User: What is the target, and where does the binder sit? These are the starting sequences.

Target: MAQRRKLGGKKLILSFTTGAPQALYTADGFFGHAIEEYLLPFETTARLCNLELLAPVYTCGISYADRDADKIAQQKTLAREHAARLIARLNTLVE

Binder: QVQLVESGGGLVQPGRSLRLSCAASGYTDNFYRMAWYRQAPGKQRELVASIYLSGLTNYADSVKGRFTISRDNGKNTVYLQMNSLKPEDTAVYYCNVNNSNYWGQGTQVTVSS

Folding the sequences together gives this model.
Amino acid sequence: MAQRRKLGGKKLILSFTTGAPQALYTADGFFGHAIEEYLLPFETTARLCNLELLAPVYTCGISYADRDADKIAQQKTLAREHAARLIARLNTLVE
Amino acid sequence: QVQLVESGGGLVQPGRSLRLSCAASGYTDNFYRMAWYRQAPGKQRELVASIYLSGLTNYADSVKGRFTISRDNGKNTVYLQMNSLKPEDTAVYYCNVNNSNYWGQGTQVTVSS
Repeated sequence: MAQRRKLGGKKLILSFTTGAPQALYTADGFFGHAIEEYLLPFETTARLCNLELLAPVYTCGISYADRDADKIAQQKTLAREHAARLIARLNTLVE
Repeated sequence: QVQLVESGGGLVQPGRSLRLSCAASGYTDNFYRMAWYRQAPGKQRELVASIYLSGLTNYADSVKGRFTISRDNGKNTVYLQMNSLKPEDTAVYYCNVNNSNYWGQGTQVTVSS
């Protein structure tokens, strides 16, 4: 009989970026849906695996299409800030 | 441990209103998702309404326009304003946080003449 492994009591944090700006993720925006609506499949996965779903860490508007030097620098700053937020969140889970 | 305490249920006539509250404790941070579920005798627990930190809300079709979910993040408390109550709303109401397996005792809502 295979030993069961349970993820019960563990936490799930999603980390992601989008190319499109956050303003497009509204009922009136181009996509017609808030970011949280795109997370529904992960909520179902968390429920099936007995995981608590915590607030995601996400950053919108990181797109390769912006080739201007100032825009590229801004994109890199956003990516570094995203990583810092994720690391900070992970550190709270260790302690 | 997360602890959930539901309150505000009661016996009311059709067409009346009730306001449910759920105090959640056990975290230092605000909960990402807070929600109300209900379970009538012999039925599965079903989602009634949910609310995220962003303010996004979702409602079951059977309660849209009659129920309003809200949250007070300073108190880690979620509310359900239930207007125009119908006999079909009779159930034990439970709150939930972060899509977790933590459940309180629930609060009974009975709508009957």

Model: The target is a flavodoxin fold family protein from Gammaproteobacteria. The binder, a nanobody, sits against a helical stretch bearing the target's Glu36, Glu37, Glu43 and Arg47, and the following loop, Asn50 to Pro56. Numbering is sequential along each chain, with no antibody scheme. All structures and binding effects here are computed, and only experiments could confirm them.

User: Taking the best design so far as the parent each time, what does S54N do?

Model: It is expected to hurt. The binder's Ser54, in CDR2, hydrogen bonds to the target's Glu36. The variant has no reliable placement, so perhaps the longer amide fits poorly where a small hydroxyl sits well.

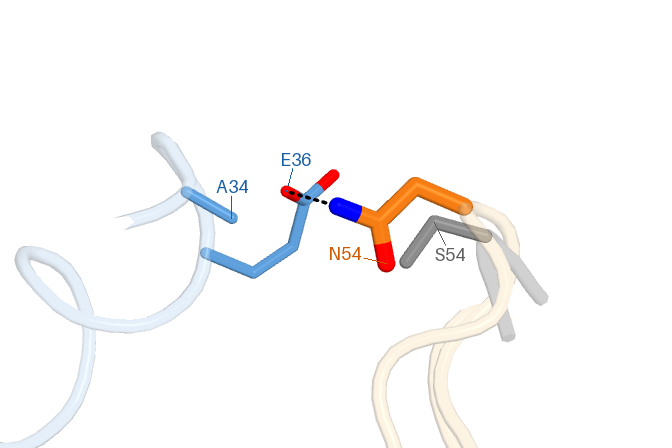
S54N near the target's Ala34 and Glu36, with the old side chain gray, the new one orange and target residues blue. The close-ups each come from a single predicted structure, whose polar contacts are dashed; some don't hold up in repeat predictions, and the text doesn't count them.

User: What about Y32W+R33P+L56A+N101G?

Model: This is expected to hurt badly. The binder's Tyr32 lies against the target's Glu36 and Leu54 to Pro56, and its Arg33 forms a salt bridge with Glu43. Its Leu56 covers the target's Ala34 and Glu36, while its Asn101 hydrogen bonds to Asn50. With all these changed, the pose becomes uncertain, and no single mutation can be blamed.

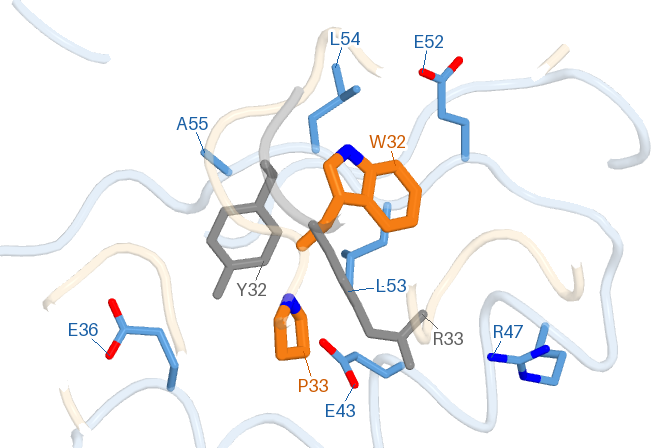
Y32W and R33P near the target's Glu36, Glu43, Arg47 and Leu54.

User: And Y52N+L56G?

Model: A large loss is expected. The binder's Tyr52 rests against the target's Glu36 and Glu43, hydrogen bonding to the latter. Shrinking both it and Leu56 probably strips away much of CDR2's contact surface, and no dependable pose emerges.

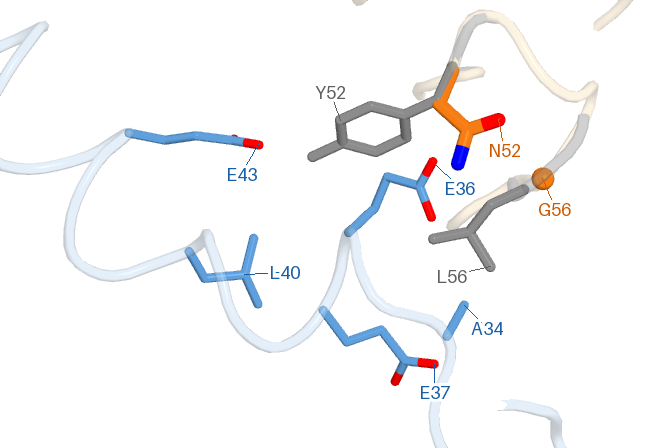
Y52N and L56G on the parent's pose, near the target's Ala34, Glu36 and Glu43.

User: How does Y27T+Y32R+Y52G+N98T fare?

Model: It is expected to hurt severely, leaving the binding mode unresolved. The binder's Tyr27 and Asn98 both hydrogen bond to the target's Glu52, and Asn98 also pairs backbones with the target's Leu53. Replacing them along with the rings at 32 and 52 disturbs every CDR at once.

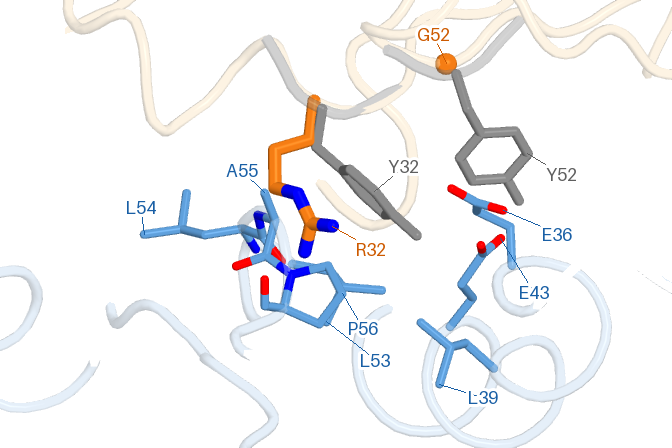
Y32R and Y52G on the parent's pose, near the target's Glu36, Glu43 and Leu54.

User: What does S100T+N101D do?

Model: It is expected to help, and becomes the parent. In CDR3, Ser100 only grazes the target's Glu52, whereas threonine, with its extra methyl, sits against it. The binder's Asp101 gives up the hydrogen bond to the target's Asn50. Threonine's closer fit may explain the gain, but the mutations are not separated.

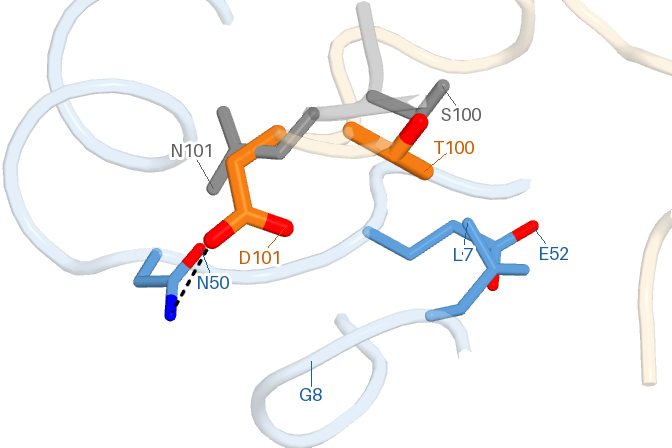
S100T and N101D near the target's Asn50 and Glu52.

User: What about D29E+R33Y?

Model: The pair is expected to hurt, and its placement is uncertain. The binder's Asp29, in CDR1, hardly meets the target's Thr92. The likelier cause is losing Arg33, since tyrosine cannot form a salt bridge with the target's Glu43.

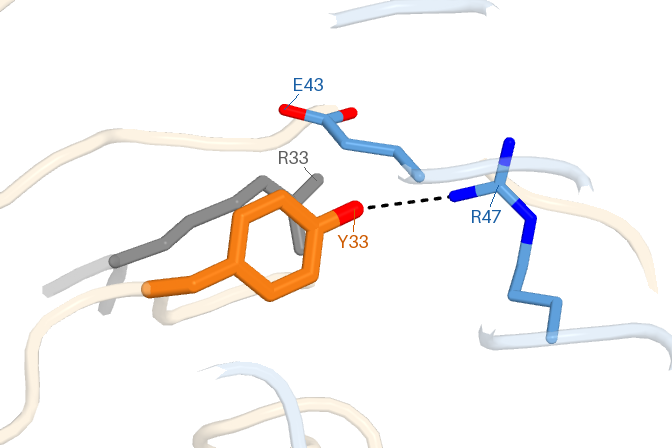
R33Y near the target's Glu43 and Arg47.

User: And Y27N alone?

Model: That is expected to hurt considerably. The binder's Tyr27 hydrogen bonds to the target's Glu52, and with asparagine there is no trustworthy pose. The shorter side chain may not reach, though one hydrogen bond need not explain so large an effect.

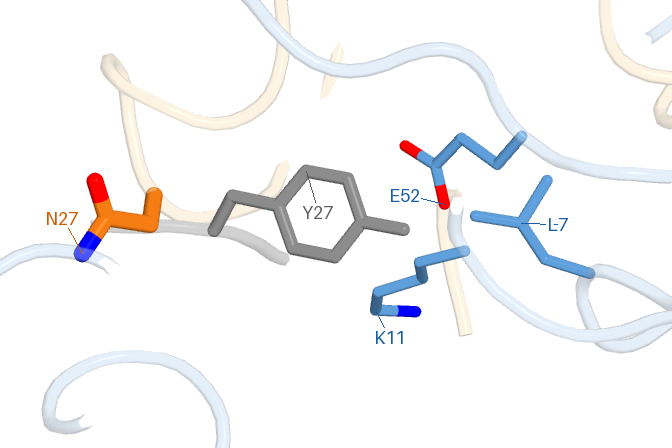
Y27N on the parent's pose, near the target's Lys11 and Glu52.

User: How about Y52R+D101N?

Model: It is expected to hurt. The binder's Arg52 still touches the target's Glu36 and forms a salt bridge with Glu43, while its Asn101 regains the hydrogen bond to Asn50. The binder's Leu56 slides from the target's Ala34 to Glu37. These contacts look reasonable and do not explain the loss, though the flat tyrosine ring may fit better.

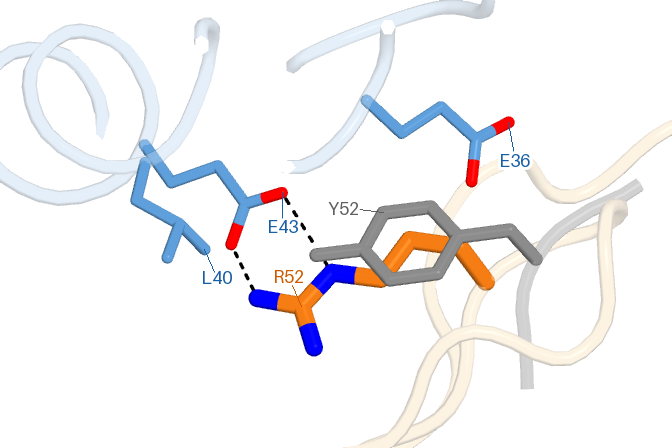
Y52R near the target's Glu36, Leu40 and Glu43.

User: What happens with L53F?

Model: This mutation is expected to hurt. The binder's Leu53, in CDR2, has no stable contact, while phenylalanine reaches the target's Glu36, Leu39, Pro56 and Tyr58. But the nanobody shifts: its Tyr32 leaves the target's Glu36 and Pro56, and its Arg33 loses the salt bridge. The new contacts seem to displace better ones.

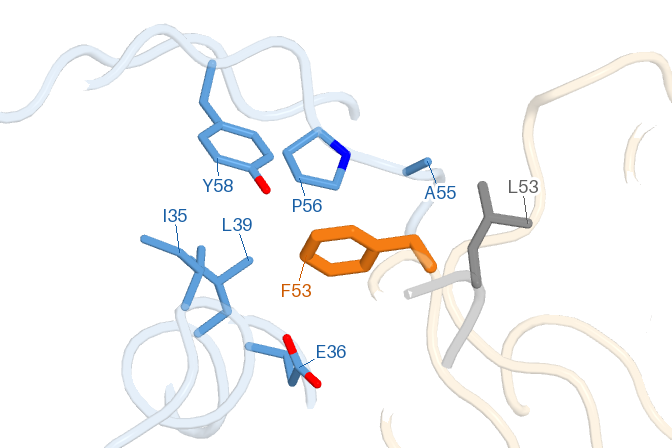
L53F near the target's Glu36, Leu39, Pro56 and Tyr58.

User: And D29W?

Model: Expect it to hurt greatly, with no clear pose. The binder's Asp29 only brushes the target's Thr92, so lost contacts explain little. A bulky indole might crowd the interface edge or reshape CDR1.

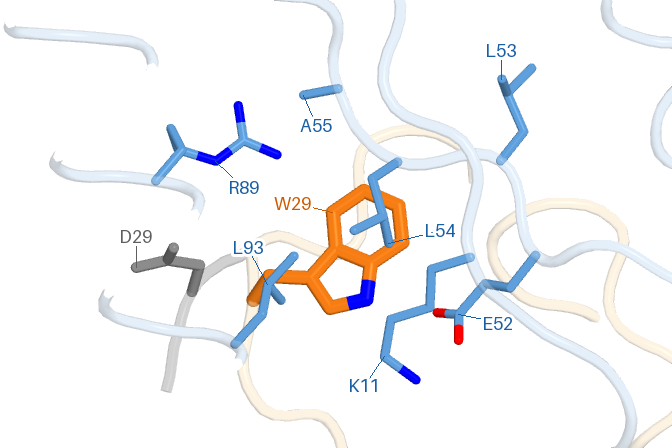
D29W on the parent's pose, near the target's Leu54, Arg89 and Leu93.

User: What does N99Q do?

Model: It is expected to make little difference, so the parent stays. The binder's Asn99, in CDR3, leans on the target's Arg47, while the longer glutamine hydrogen bonds to Glu43 instead. The exchange appears roughly even.

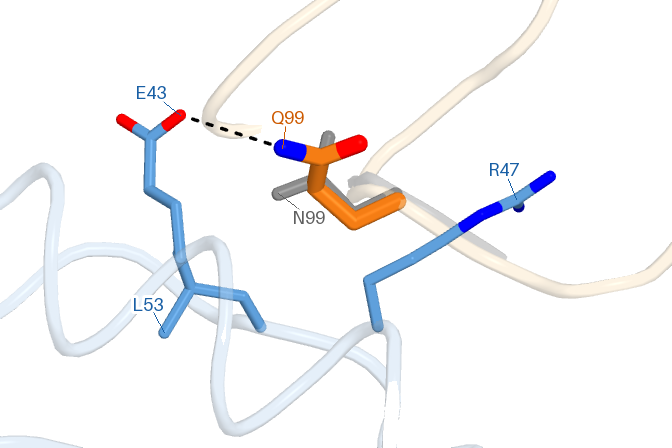
N99Q near the target's Glu43, Arg47 and Leu53.

User: What about R33Y+L53G+N99T+T100V?

Model: Together they are expected to hurt badly, and the placement is unreliable. The binder loses Arg33's salt bridge, Asn99's amide beside the target's Arg47 and Thr100's hydroxyl beside Glu52. Glycine may also loosen CDR2. Their shares cannot be separated.

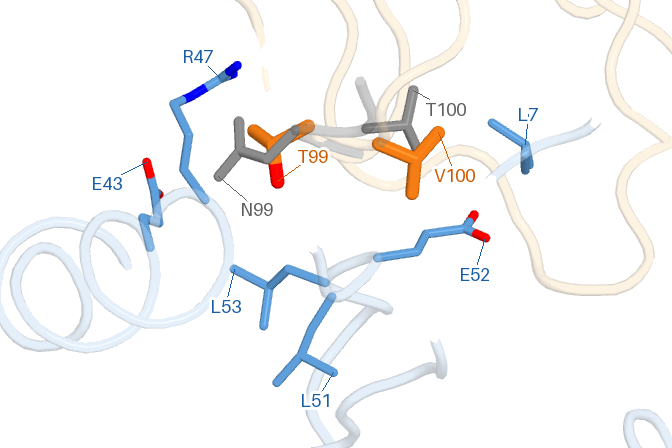
N99T and T100V on the parent's pose, near the target's Glu43, Arg47 and Glu52.

User: And R33S+Y52L+L53E+N98V?

Model: This variant is expected to hurt sharply, with no settled pose. The target's Glu43 loses its polar partners, the binder's Arg33 and Tyr52, and valine's side chain cannot hydrogen bond to the target's Glu52. A new glutamate near an acidic helix may add repulsion.

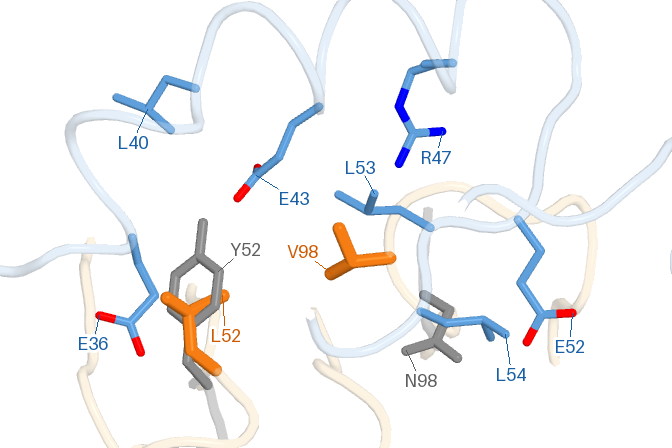
N98V and Y52L on the parent's pose, near the target's Glu36, Glu43 and Glu52.

User: How does Y27S+D101N compare?

Model: No real change is expected, and it is not carried forward. The binder's Ser27 loses contact with the target's Glu52, while its Asn101 hydrogen bonds to the backbone of the target's Arg47. These may offset each other. Tyr27's hydrogen bond thus looks dispensable here, leaving the size of the Y27N loss unexplained.

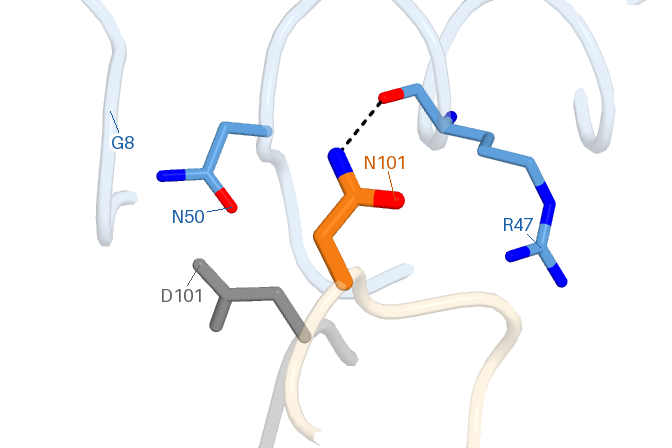
D101N near the target's Gly8, Arg47 and Asn50.

User: What about D29S+R33L?

Model: It is expected to hurt a great deal. Leucine offers the target's Glu43 no charge partner, and the pose is again uncertain. Arg33 seems worth keeping despite lying near the target's like-charged Arg47, although the change at the binder's Asp29 could also contribute.

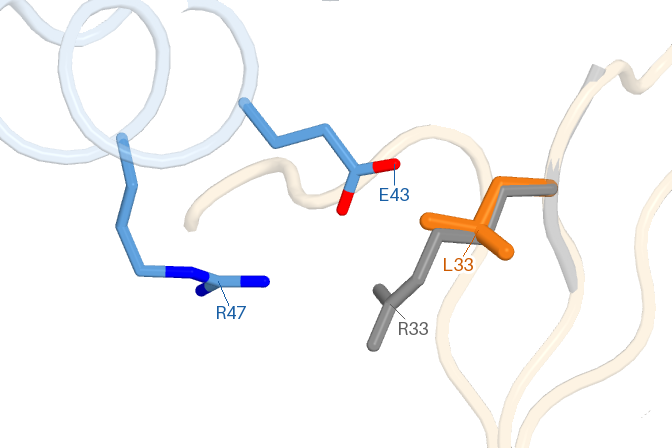
R33L on the parent's pose, near the target's Glu43 and Arg47.

User: And N99S?

Model: This one is expected to help, and becomes the parent. Where Asn99 leans on the target's Arg47, serine touches Glu43 and makes a backbone-to-backbone hydrogen bond with Arg47. The binder's Arg33 now nestles against that glutamate, and its Asp101 and framework Trp103 against that arginine. The smaller side chain probably lets the surfaces close up.

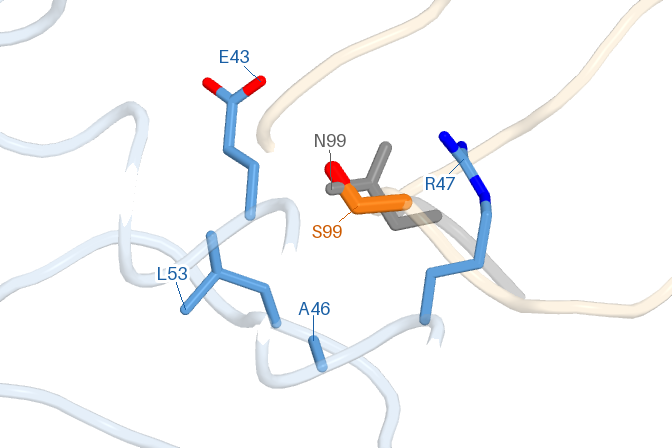
N99S near the target's Glu43, Ala46 and Arg47.

User: What does G55S+N58L+N96D+D101N do?

Model: The set is expected to help, and is carried forward. In CDR3, Asp96 turns a hydrogen bond with the target's Arg47 into a salt bridge. The binder's Asn101 goes from resting against that arginine to hydrogen bonding with its backbone and with the target's Asn50, though Ser99 loses its backbone bond. In CDR2, Leu58 newly meets the target's Glu37, while position 55 still has no lasting contact. Charge pairing is a plausible contributor, but no mutation is isolated.

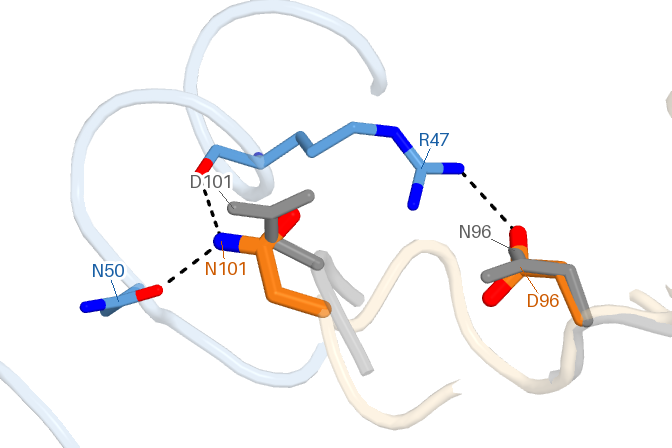
D101N and N96D near the target's Arg47 and Asn50.

User: How about R33Y+N101E?

Model: They are expected to hurt heavily, leaving no credible pose. Tyrosine again removes the salt bridge to the target's Glu43. Unlike asparagine, a charged glutamate side chain cannot donate hydrogen bonds, which may matter beside the target's Asn50 and Arg47 backbone.

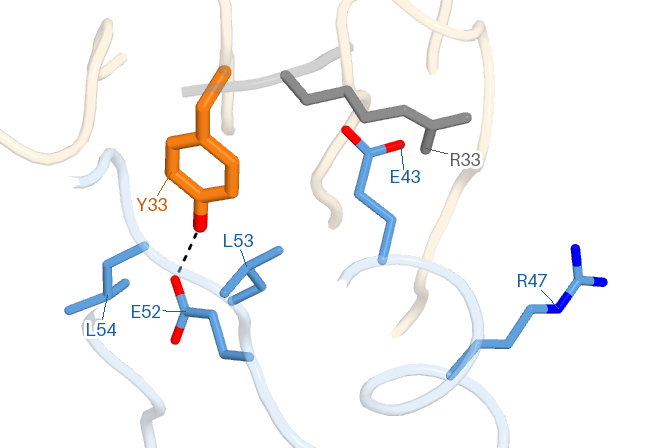
R33Y near the target's Glu43, Arg47 and Glu52.

User: And Y27N+Y32V+D96Q+Y102W?

Model: This is expected to hurt substantially. The binder's Val32 keeps the target's Leu53 to Ala55 but misses Glu36 and Pro56, and its Gln96 loses the salt bridge to Arg47. Its Asn27 hydrogen bonds to the target's Thr92 instead of Glu52, and its Trp102 loses a faint touch on Gly9. The nanobody shifts, gaining CDR1 contacts but breaking hydrogen bonds from its Tyr37 to the target's Arg47 and its Ser54 to Glu36. Its hold on the helix appears to suffer.

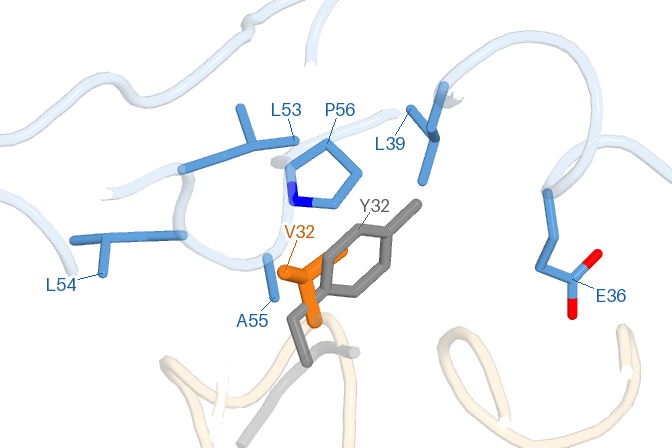
Y32V near the target's Glu36, Leu54 and Pro56.

User: Which design is best overall?

Model: The one carrying G55S+N58L+N96D+N99S+S100T, with position 101 back to asparagine. It is predicted to bind far better than the start, with a confidently modelled interface.

Final binder: QVQLVESGGGLVQPGRSLRLSCAASGYTDNFYRMAWYRQAPGKQRELVASIYLSSLTLYADSVKGRFTISRDNGKNTVYLQMNSLKPEDTAVYYCDVNSTNYWGQGTQVTVSS

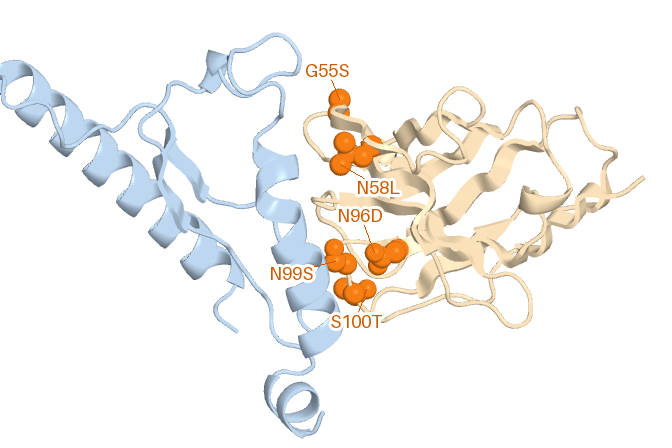
The whole final complex, with the target pale blue, the binder pale orange and side chains that differ from the start as orange spheres.

User: So what does this target want from a binder?

Model: On the helix, the predictions favor complementary charges: the binder's Arg33 facing the target's Glu43, and its Asp96 facing Arg47, supported by framework Tyr37 and Trp103. They favor tyrosines at binder positions 32 and 52, a small hydroxyl at 54 and leucines at 56 and 58, together covering the target's Glu36 and its neighbors.

Along the target's Arg47 and following loop, they favor compact polar side chains in CDR3: Asn98, Ser99, Thr100 and Asn101. Tyr27 is the safer choice beside the target's Glu52. Many of these preferences come from combined mutations, so individual contributions remain uncertain.

The predictions argue against replacing the binder's Arg33, removing its rings at 32 and 52, putting asparagine at 27 or 54, and adding bulky aromatics at 29 or 53. Extra contacts are not expected to pay when they shift the nanobody away from its existing ones.